# Interface substitutions in a minibinder against Mycobacterium tuberculosis SSB

The starting design is a 71-residue minibinder that lays two helices across the strands of the SSB domain of Mycobacterium tuberculosis single-stranded DNA-binding protein.

Target sequence: MAGDTTITIVGNLTADPELRFTPSGAAVANFTVASTPRIYDRQTGEWKDGEALFLRCNIWREAAENVAESLTRGARVIVSGRLKQRSFETREGEKRTVIEVEVDEIGPSL

Starting design: SPEREELLRQYQQMAAQFAQIERAFEQFIAQKKASGESTPEEIEAAEEMLREIRAVAQKRREFYQEEIRNA

Co-folded model of the target and the binder:
């Protein structure tokens, strides 16, 4: 039995978390964390976004509701969780696969 | 200088983060290959994401190396 692969990422939310509920009533919040530094451009004197790495995250149940209430676009967080891959077929028959982090721990990063 | 020291700290933190992310994806891919339960398309998608991660990490290293050199 393969063990779960744990990953930790520090970054900023790209948008407000999307809270939704399954038919059974379980809460899930979806959000994306971008590992993008704000880079000071010495030539212009302005901050800008650098090259980004994006990781899609899901968090469940009470933590999902807490995340949706307390975090917004741009919030800086540290996320630890397990890598999961989901595969599905679109209505057009096209096979798709996504890699996500199922979050175990999330908190503000200072 | 305080500016150089802060840049070095940020570089070290960034490098450690990317190294851990790269290792996680390498392990994830290795497990998929060993299990035989993943399709070739699923494995390729994970490998493509690892390539993207490595490309971002390389650009990030180049950025910090230049900033530290100039600080």
């Amino acid at each position: 039995m393969a063990g779960d692969t744990t990953i930790t990422i520090v970054g900023n939310l790209t948008a407000d978390p999307e809270l939704r509920f399954t038919p059974s009533g379980a809460a899930v919040a979806n959000f994306t964390v971008a590992s993008t530094p704000r880079i000071y451009d010495r030539q212009t004197g302005e901050w800008k976004d650098g090259e980004a790495l994006f990781l899609r995250c899901n968090i469940w149940r009470e933590a999902a509701e807490n995340v949706a209430e307390s975090l917004t676009r741009g919030a800086r967080v540290i996320v630890s969780g397990r890598l999961k891959q989901r595969s599905f077929e679109t209505r057009e028959g096209e096979k798709r696969t996504v890699i996500e982090v199922e979050v175990d721990e999330i908190g503000p990063s200072l | 200088s305080p500016e150089r020291e802060e840049l070095l700290r940020q570089y070290q933190q960034m490098a450690a983060q990317f190294a851990q992310i790269e290792r996680a994806f390498e392990q994830f891919i290795a497990q998929k290959k060993a299990s035989g339960e993943s399709t070739p398309e699923e494995i390729e998608a994970a490998e493509e994401m690892l390539r993207e991660i490595r490309a971002v990490a390389q650009k990030r290293r180049e950025f910090y190396q230049e900033e530290i050199r100039n600080a």

All structures described here, and all gains, losses and neutral effects, are computational estimates rather than measurements.

On helix 1, binder Ile21, Ala24, Phe25 and Phe28 cover a hydrophobic patch that includes target Ile7, Leu53, Leu55, Leu83 and Ile99. Helix 2 runs from binder Glu42, hydrogen-bonded to target Gln85 and Ser87, to binder Lys59 and Glu67, which form salt bridges with target Glu51 and Arg42, respectively.

Substitutions are always in the binder. Each mutant is built on and compared with the best design so far, called the reference.

## Helix 2 and its helix 1 neighbours

The V56L/R60Y mutant's predicted affinity for the target increases. Binder Leu56 keeps the valine's contact with target Glu51 and also reaches Leu53. Binder Tyr60 gives up the arginine's hydrogen bond to the target Ser35 backbone, keeps the one to the Glu51 backbone, and extends its packing from target Pro37 to Ile39 and Gly50. Broader nonpolar coverage probably helps, although neither substitution is isolated. Both are carried forward.

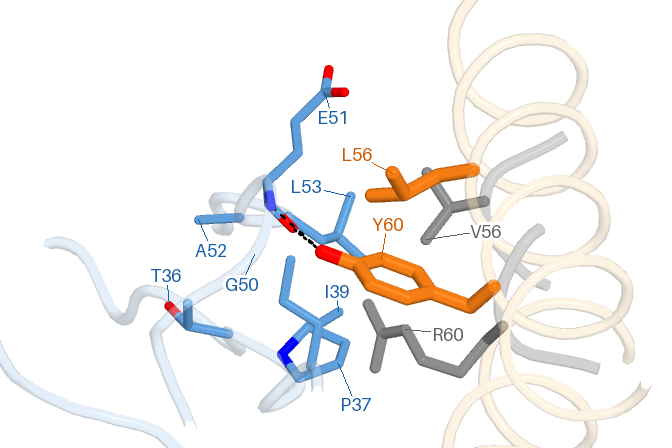
R60Y and V56L near target Pro37, Ile39, Glu51 and Leu53, with old side chains gray, new ones orange and target residues blue. Each close-up shows one of several predicted models, with close polar atoms joined by dashes; the text counts only contacts that most of the models share.

For E3L/M49T/F63I, the computed binding verdict is favorable. Binder position 3 trades a salt bridge with target Arg42 for packing against Tyr40, an aromatic partner suited to leucine. Binder Thr49 only grazes target Ile99, where methionine covered both it and Leu55, and binder Ile63 retains target Ile39 but releases Tyr40. Binder Leu7 and Tyr11 now engage target Tyr40, so repacking there may outweigh the losses. This mutant becomes the reference.

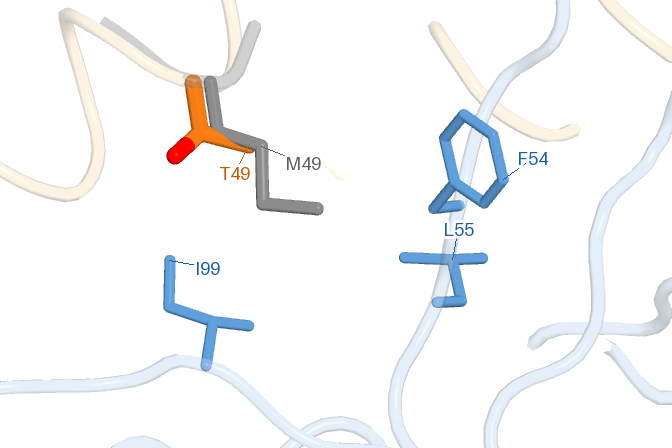
M49T beside target Phe54, Leu55 and Ile99.

Introduced into the reference, Q17N/T49M/K59R produces essentially no net change in predicted binding. The shorter binder Asn17 loses hydrogen bonds to target Ser35 and the Val10 backbone, while binder Met49 restores packing with target Ile99 and binder Arg59 preserves the salt bridge to target Glu51. The effects may be small or may cancel. The reference stands.

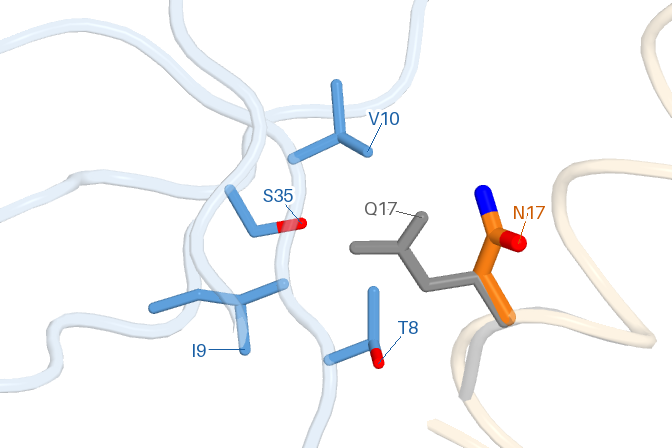
Q17N beside target Thr8, Ile9, Val10 and Ser35.

L3V/A24N/K59W/E67Y is predicted to be strongly destabilizing for binding and is not kept. The mutant cannot be placed reliably, so its contacts are unknown. Plausible causes include removing the salt bridges to target Glu51 and Arg42, and putting a larger, polar residue where binder Ala24 meets target Ile7.

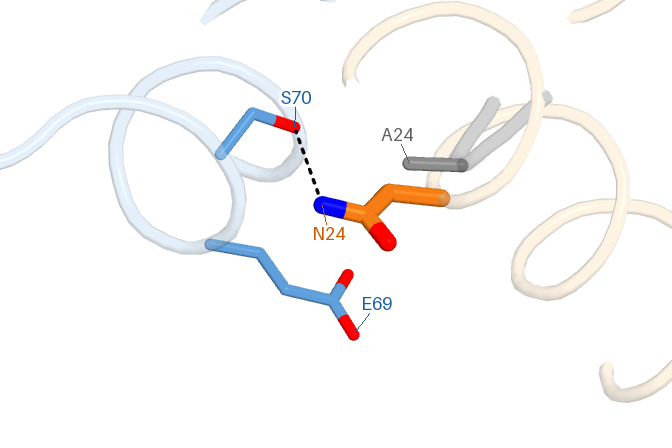
A24N with target Glu69 and Ser70, the old binder laid onto the new pose.

Modelled affinity following Q10A/E62G/I63V turns out about unchanged, and the reference stays. The smaller binder Ala10 and Val63 still reach target Trp47 and Ile39, respectively, and binder position 62 has no stable partner before or after. That preserved packing may explain the tolerance.

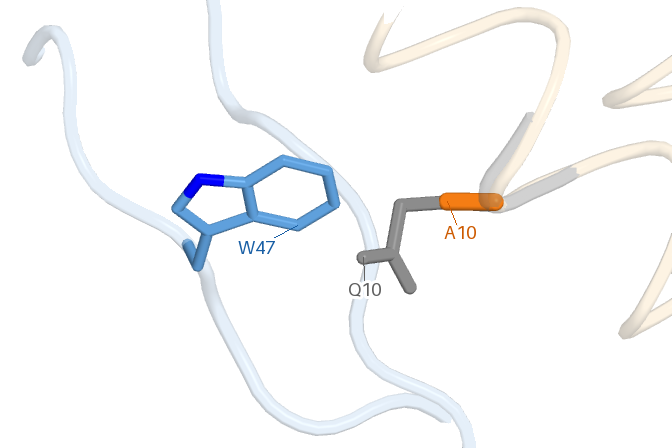
Q10A beside target Trp47.

## The target Gln85 region and the polar contacts

With Q17H/K32L, the binder is expected to bind about equally well. Binder His17 keeps the hydrogen bond to target Ser35 and rests against Ile9, but lacks the bond to the Val10 backbone. Binder Leu32 cannot replace the lysine's hydrogen bond to target Gln85, which suggests that this bond is dispensable here. Neither substitution is adopted.

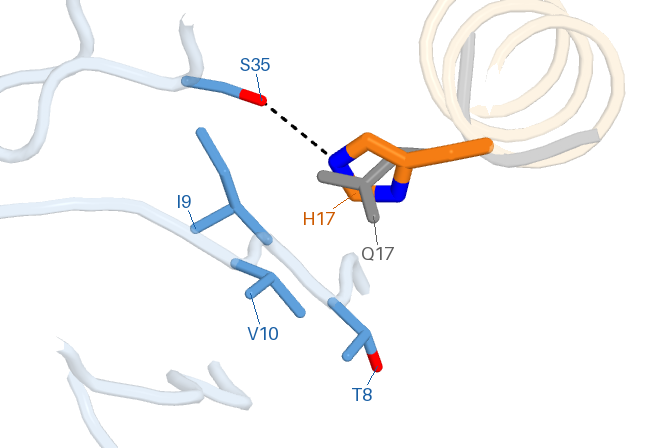
Q17H beside target Thr8, Ile9, Val10 and Ser35.

The F28E/E42Q mutant's predicted affinity decreases sharply, and no dependable binding arrangement emerges. In the reference, which is retained, binder Phe28 spans target Thr5, Leu83, Lys84, Gln85 and Ile99. Burying a carboxylate against the nonpolar part of that surface is probably costly, though altered hydrogen bonding from binder position 42 to target Gln85 and Ser87 could contribute.

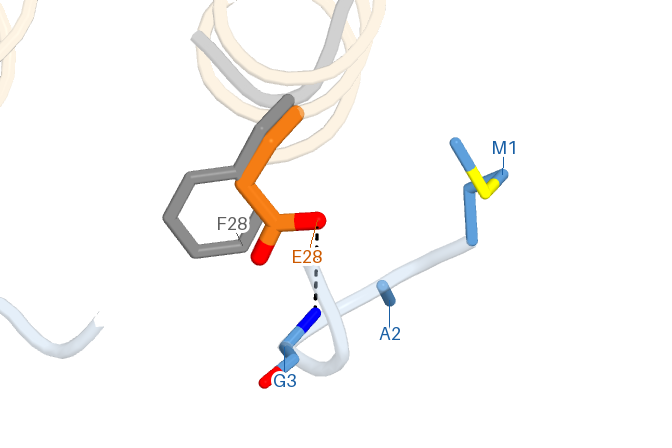
F28E with target Met1, Ala2 and Gly3, the old binder laid onto the new pose.

For K32L/L56V/Y60R/I63F, the computed verdict is strongly unfavorable. Binder Val56 loses target Leu53, and binder Arg60 loses target Ile39 while gaining a salt bridge with Glu51. Binder Phe63 regains target Tyr40, but binder Tyr11 disengages from that region. Since K32L is tolerated alongside Q17H, the reversions on helix 2 are the likelier cause, and the added charge pair apparently does not compensate. The mutant is set aside.

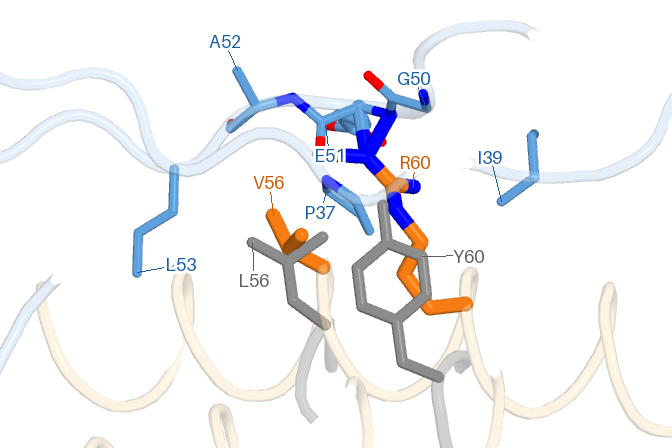
Y60R and L56V near target Pro37, Ile39, Glu51 and Leu53.

Introducing E52K/E67Q produces no appreciable change in modelled binding, so the reference holds. Binder position 52 makes no lasting contact with either charge. Binder Gln67 replaces the salt bridge to target Arg42 with a hydrogen bond to the Tyr40 backbone, which may offset the loss.

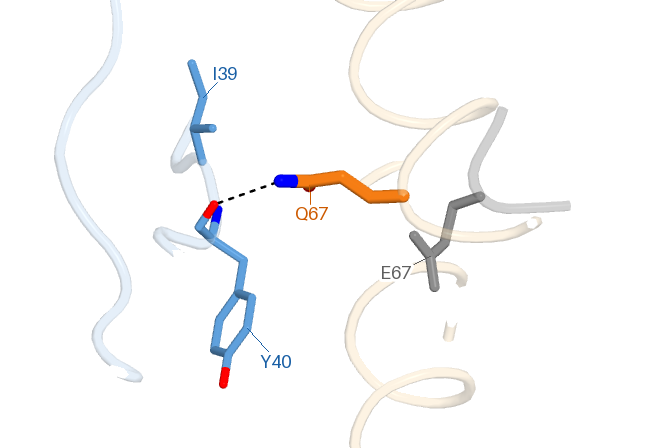
E67Q with target Ile39 and Tyr40, the old binder laid onto the new pose.

Q17N/E67Q is predicted to be destabilizing for binding and is dropped. Binder Asn17 bonds to target Ser35 but not to the Val10 backbone, and binder Gln67 again exchanges the salt bridge for hydrogen bonding. Each substitution appears earlier in a neutral mutant, so either modest costs add up or their earlier partners mask them.

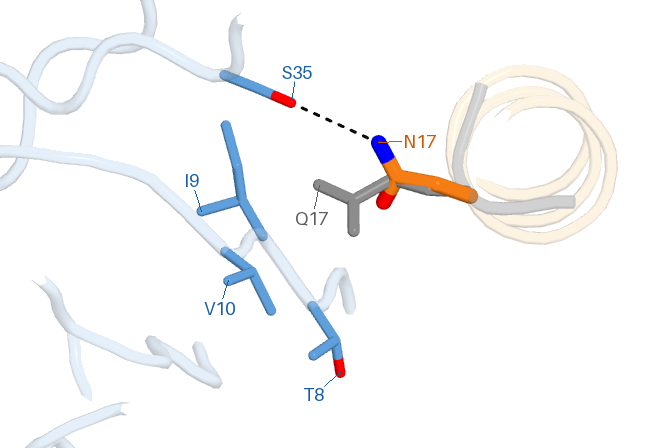
Q17N with target Thr8, Ile9, Val10 and Ser35.

Computed affinity following E42H/K59H turns out lower. Binder His42 keeps the hydrogen bonds to target Gln85 and Ser87 but no longer lies against Gln85, and binder His59 loses target Glu51. Histidine is mostly uncharged at neutral pH and is probably a poor replacement in a salt bridge. Binder Arg4 also approaches the like-charged target Arg42. The reference is unchanged.

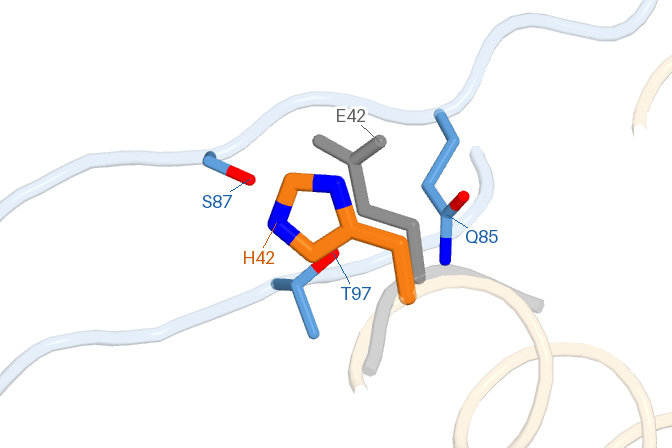
E42H beside target Gln85, Ser87 and Thr97.

## The surfaces around target Pro37, Trp47 and Ile99

If M14Y/F18M/A46V/E52K is made, the binder is expected to bind slightly better. Binder Val46 packs against target Ile99, which alanine only brushes, and binder Tyr60 adds packing with target Gly50 and Glu51. In exchange, binder position 14 keeps target Pro37 but loses Ile39, and binder position 18 keeps target Leu53 but loses Pro37. Binder Lys52 has no steady partner. These mixed changes single out no one cause, and all four substitutions enter the reference.

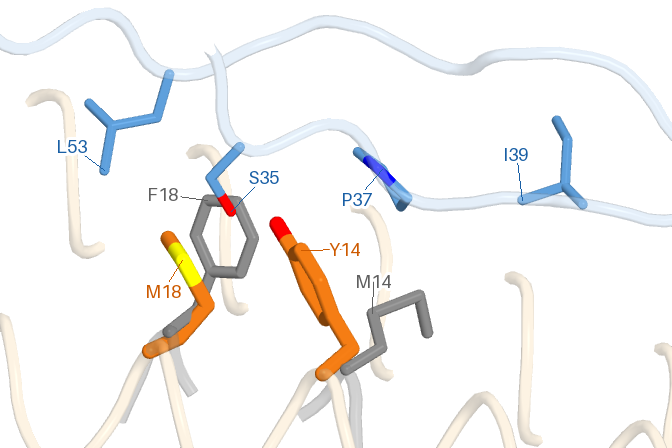
F18M and M14Y near target Ser35, Pro37, Ile39 and Leu53.

The L7F/F28L/A45Y mutant's predicted affinity is roughly maintained. Binder Leu28 retains only target Leu83 from the ring's broad footprint. Meanwhile, binder Tyr45 extends over target Thr97, Val98 and Ile99, and binder Phe7 adds target Tyr40 to its contact with Trp47. A smaller hydrophobe thus seems tolerable at binder position 28, at least with added packing elsewhere. The mutant is not adopted.

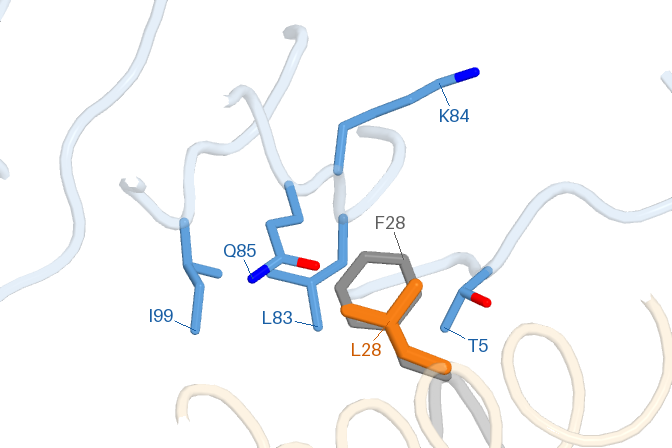
F28L among target Thr5, Leu83, Lys84, Gln85 and Ile99.

For Q10K/Y14L/Y60K, the modelled verdict is strongly unfavorable, and the reference stays. Binder Lys10 and Leu14 keep their respective partners, target Trp47 and Pro37. Binder Lys60 bonds to the backbone of target Ser35 and Glu51 but lacks the tyrosine's packing with Ile39, Gly50 and Glu51. Losing that ring is a likely cause, although binder Gln17 also loses its hydrogen bonds.

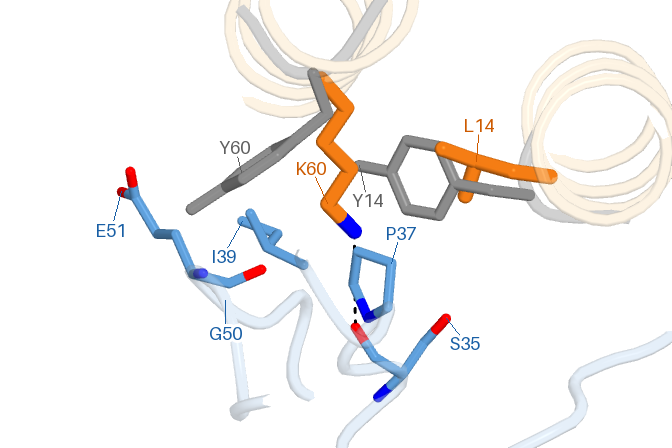
Y60K and Y14L near target Ser35, Pro37, Ile39, Gly50 and Glu51.

Placed in the reference, L3N/E42D/N70E produces little net change in predicted binding and is not retained. Binder Asn3 releases target Tyr40 and Trp47, but binder Pro2 takes up both. Binder Asp42 swaps a hydrogen bond to target Ser87 for a salt bridge with Lys95, and binder Glu70 largely loses touch with target Arg42. The exchanges appear to balance.

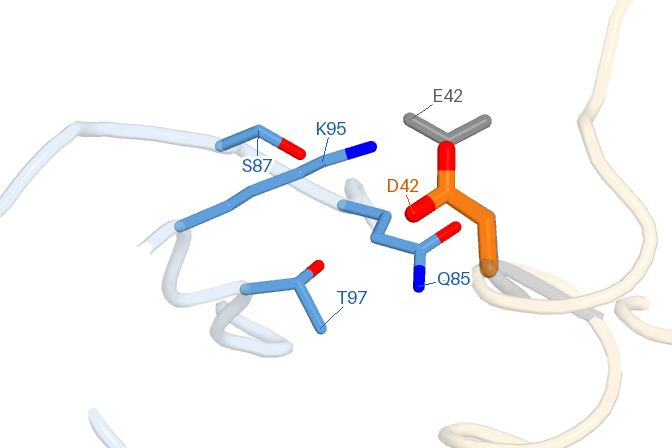
E42D beside target Gln85, Ser87, Lys95 and Thr97.

Y14M/K32L/Y60R/E67D is computed to be destabilizing for binding. Binder Met14 leaves target Pro37, binder Leu32 scarcely reaches target Gln85, and the shorter binder Asp67 loses the salt bridge to target Arg42. Binder Arg60 makes backbone hydrogen bonds but packs only against target Pro37. The result fits a preference for tyrosine there without isolating it, and the reference stands.

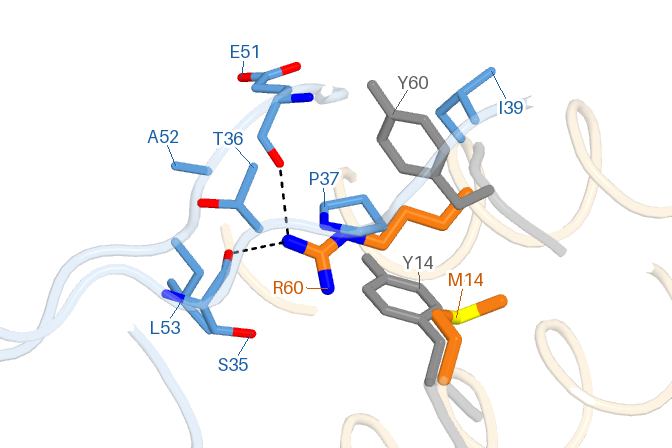
Y60R and Y14M near target Ser35, Pro37, Ile39 and Glu51.

Predicted affinity following L3F/V46Y turns out lower. Binder Phe3 meets target Tyr40 and Trp47, as leucine does. Binder Tyr46 keeps target Ile99, adds Thr97 and hydrogen-bonds to Gln85, while binder Lys32 loses target Gln85 and binder Phe25 loses target Ile7. Added bulk may disturb the seating of helix 1, but the contacts do not clearly explain the loss. Neither substitution is kept.

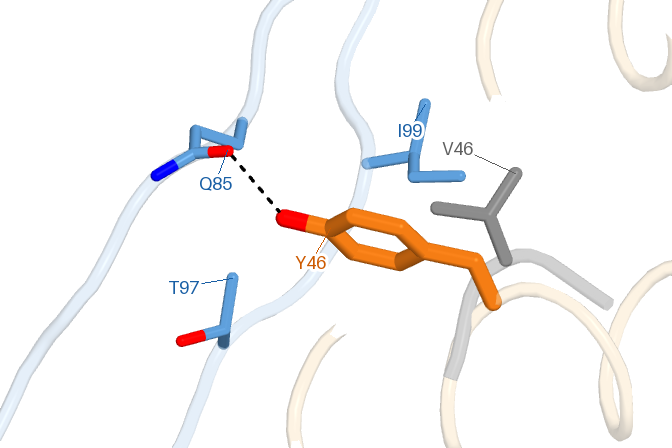
V46Y beside target Gln85, Thr97 and Ile99.

## The whole interface

The best design is the reference established by M14Y/F18M/A46V/E52K. Relative to the start it carries E3L/M14Y/F18M/A46V/M49T/E52K/V56L/R60Y/F63I, and it is predicted to bind far better, with a confidently modelled interface.

Final design: SPLREELLRQYQQYAAQMAQIERAFEQFIAQKKASGESTPEEIEAVEETLRKIRALAQKYREIYQEEIRNA

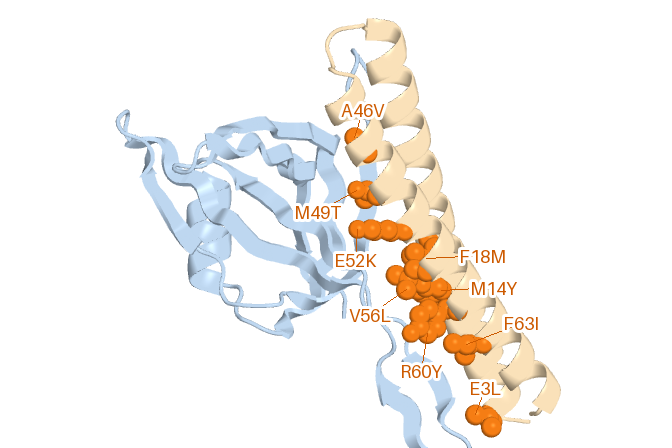
The final complex, with the target pale blue, the binder pale orange and side chains that differ from the start as orange spheres.

The predictions favor a hydrophobic face against the target's strands. Binder Ile21, Ala24, Phe25 and Phe28 supply it on helix 1, supported by binder Val46 at target Ile99 and binder Leu56 at target Leu53. They also favor tyrosine at binder position 60, where it combines packing across target Pro37, Ile39 and Gly50 with a hydrogen bond to the Glu51 backbone. Every mutant that replaces it with arginine or lysine fares worse.

Around this core, the favored design places binder Gln17 at target Val10 and Ser35, binder Glu42 at target Gln85 and Ser87, a positive side chain at binder position 59 opposite target Glu51, and binder Glu67 opposite target Arg42. Several of these polar contacts appear exchangeable, but weakening them together is risky. The binder's N-terminal contacts with target Tyr40 and Trp47 accept more varied side chains.

Because every mutant combines substitutions, preferences at single positions remain inferences. Within that limit, the predictions disfavor a carboxylate at binder position 28, a larger polar residue at 24, a bulky ring at 46, loss of the positive charge at 59 and, most consistently, a flexible basic side chain in place of binder Tyr60.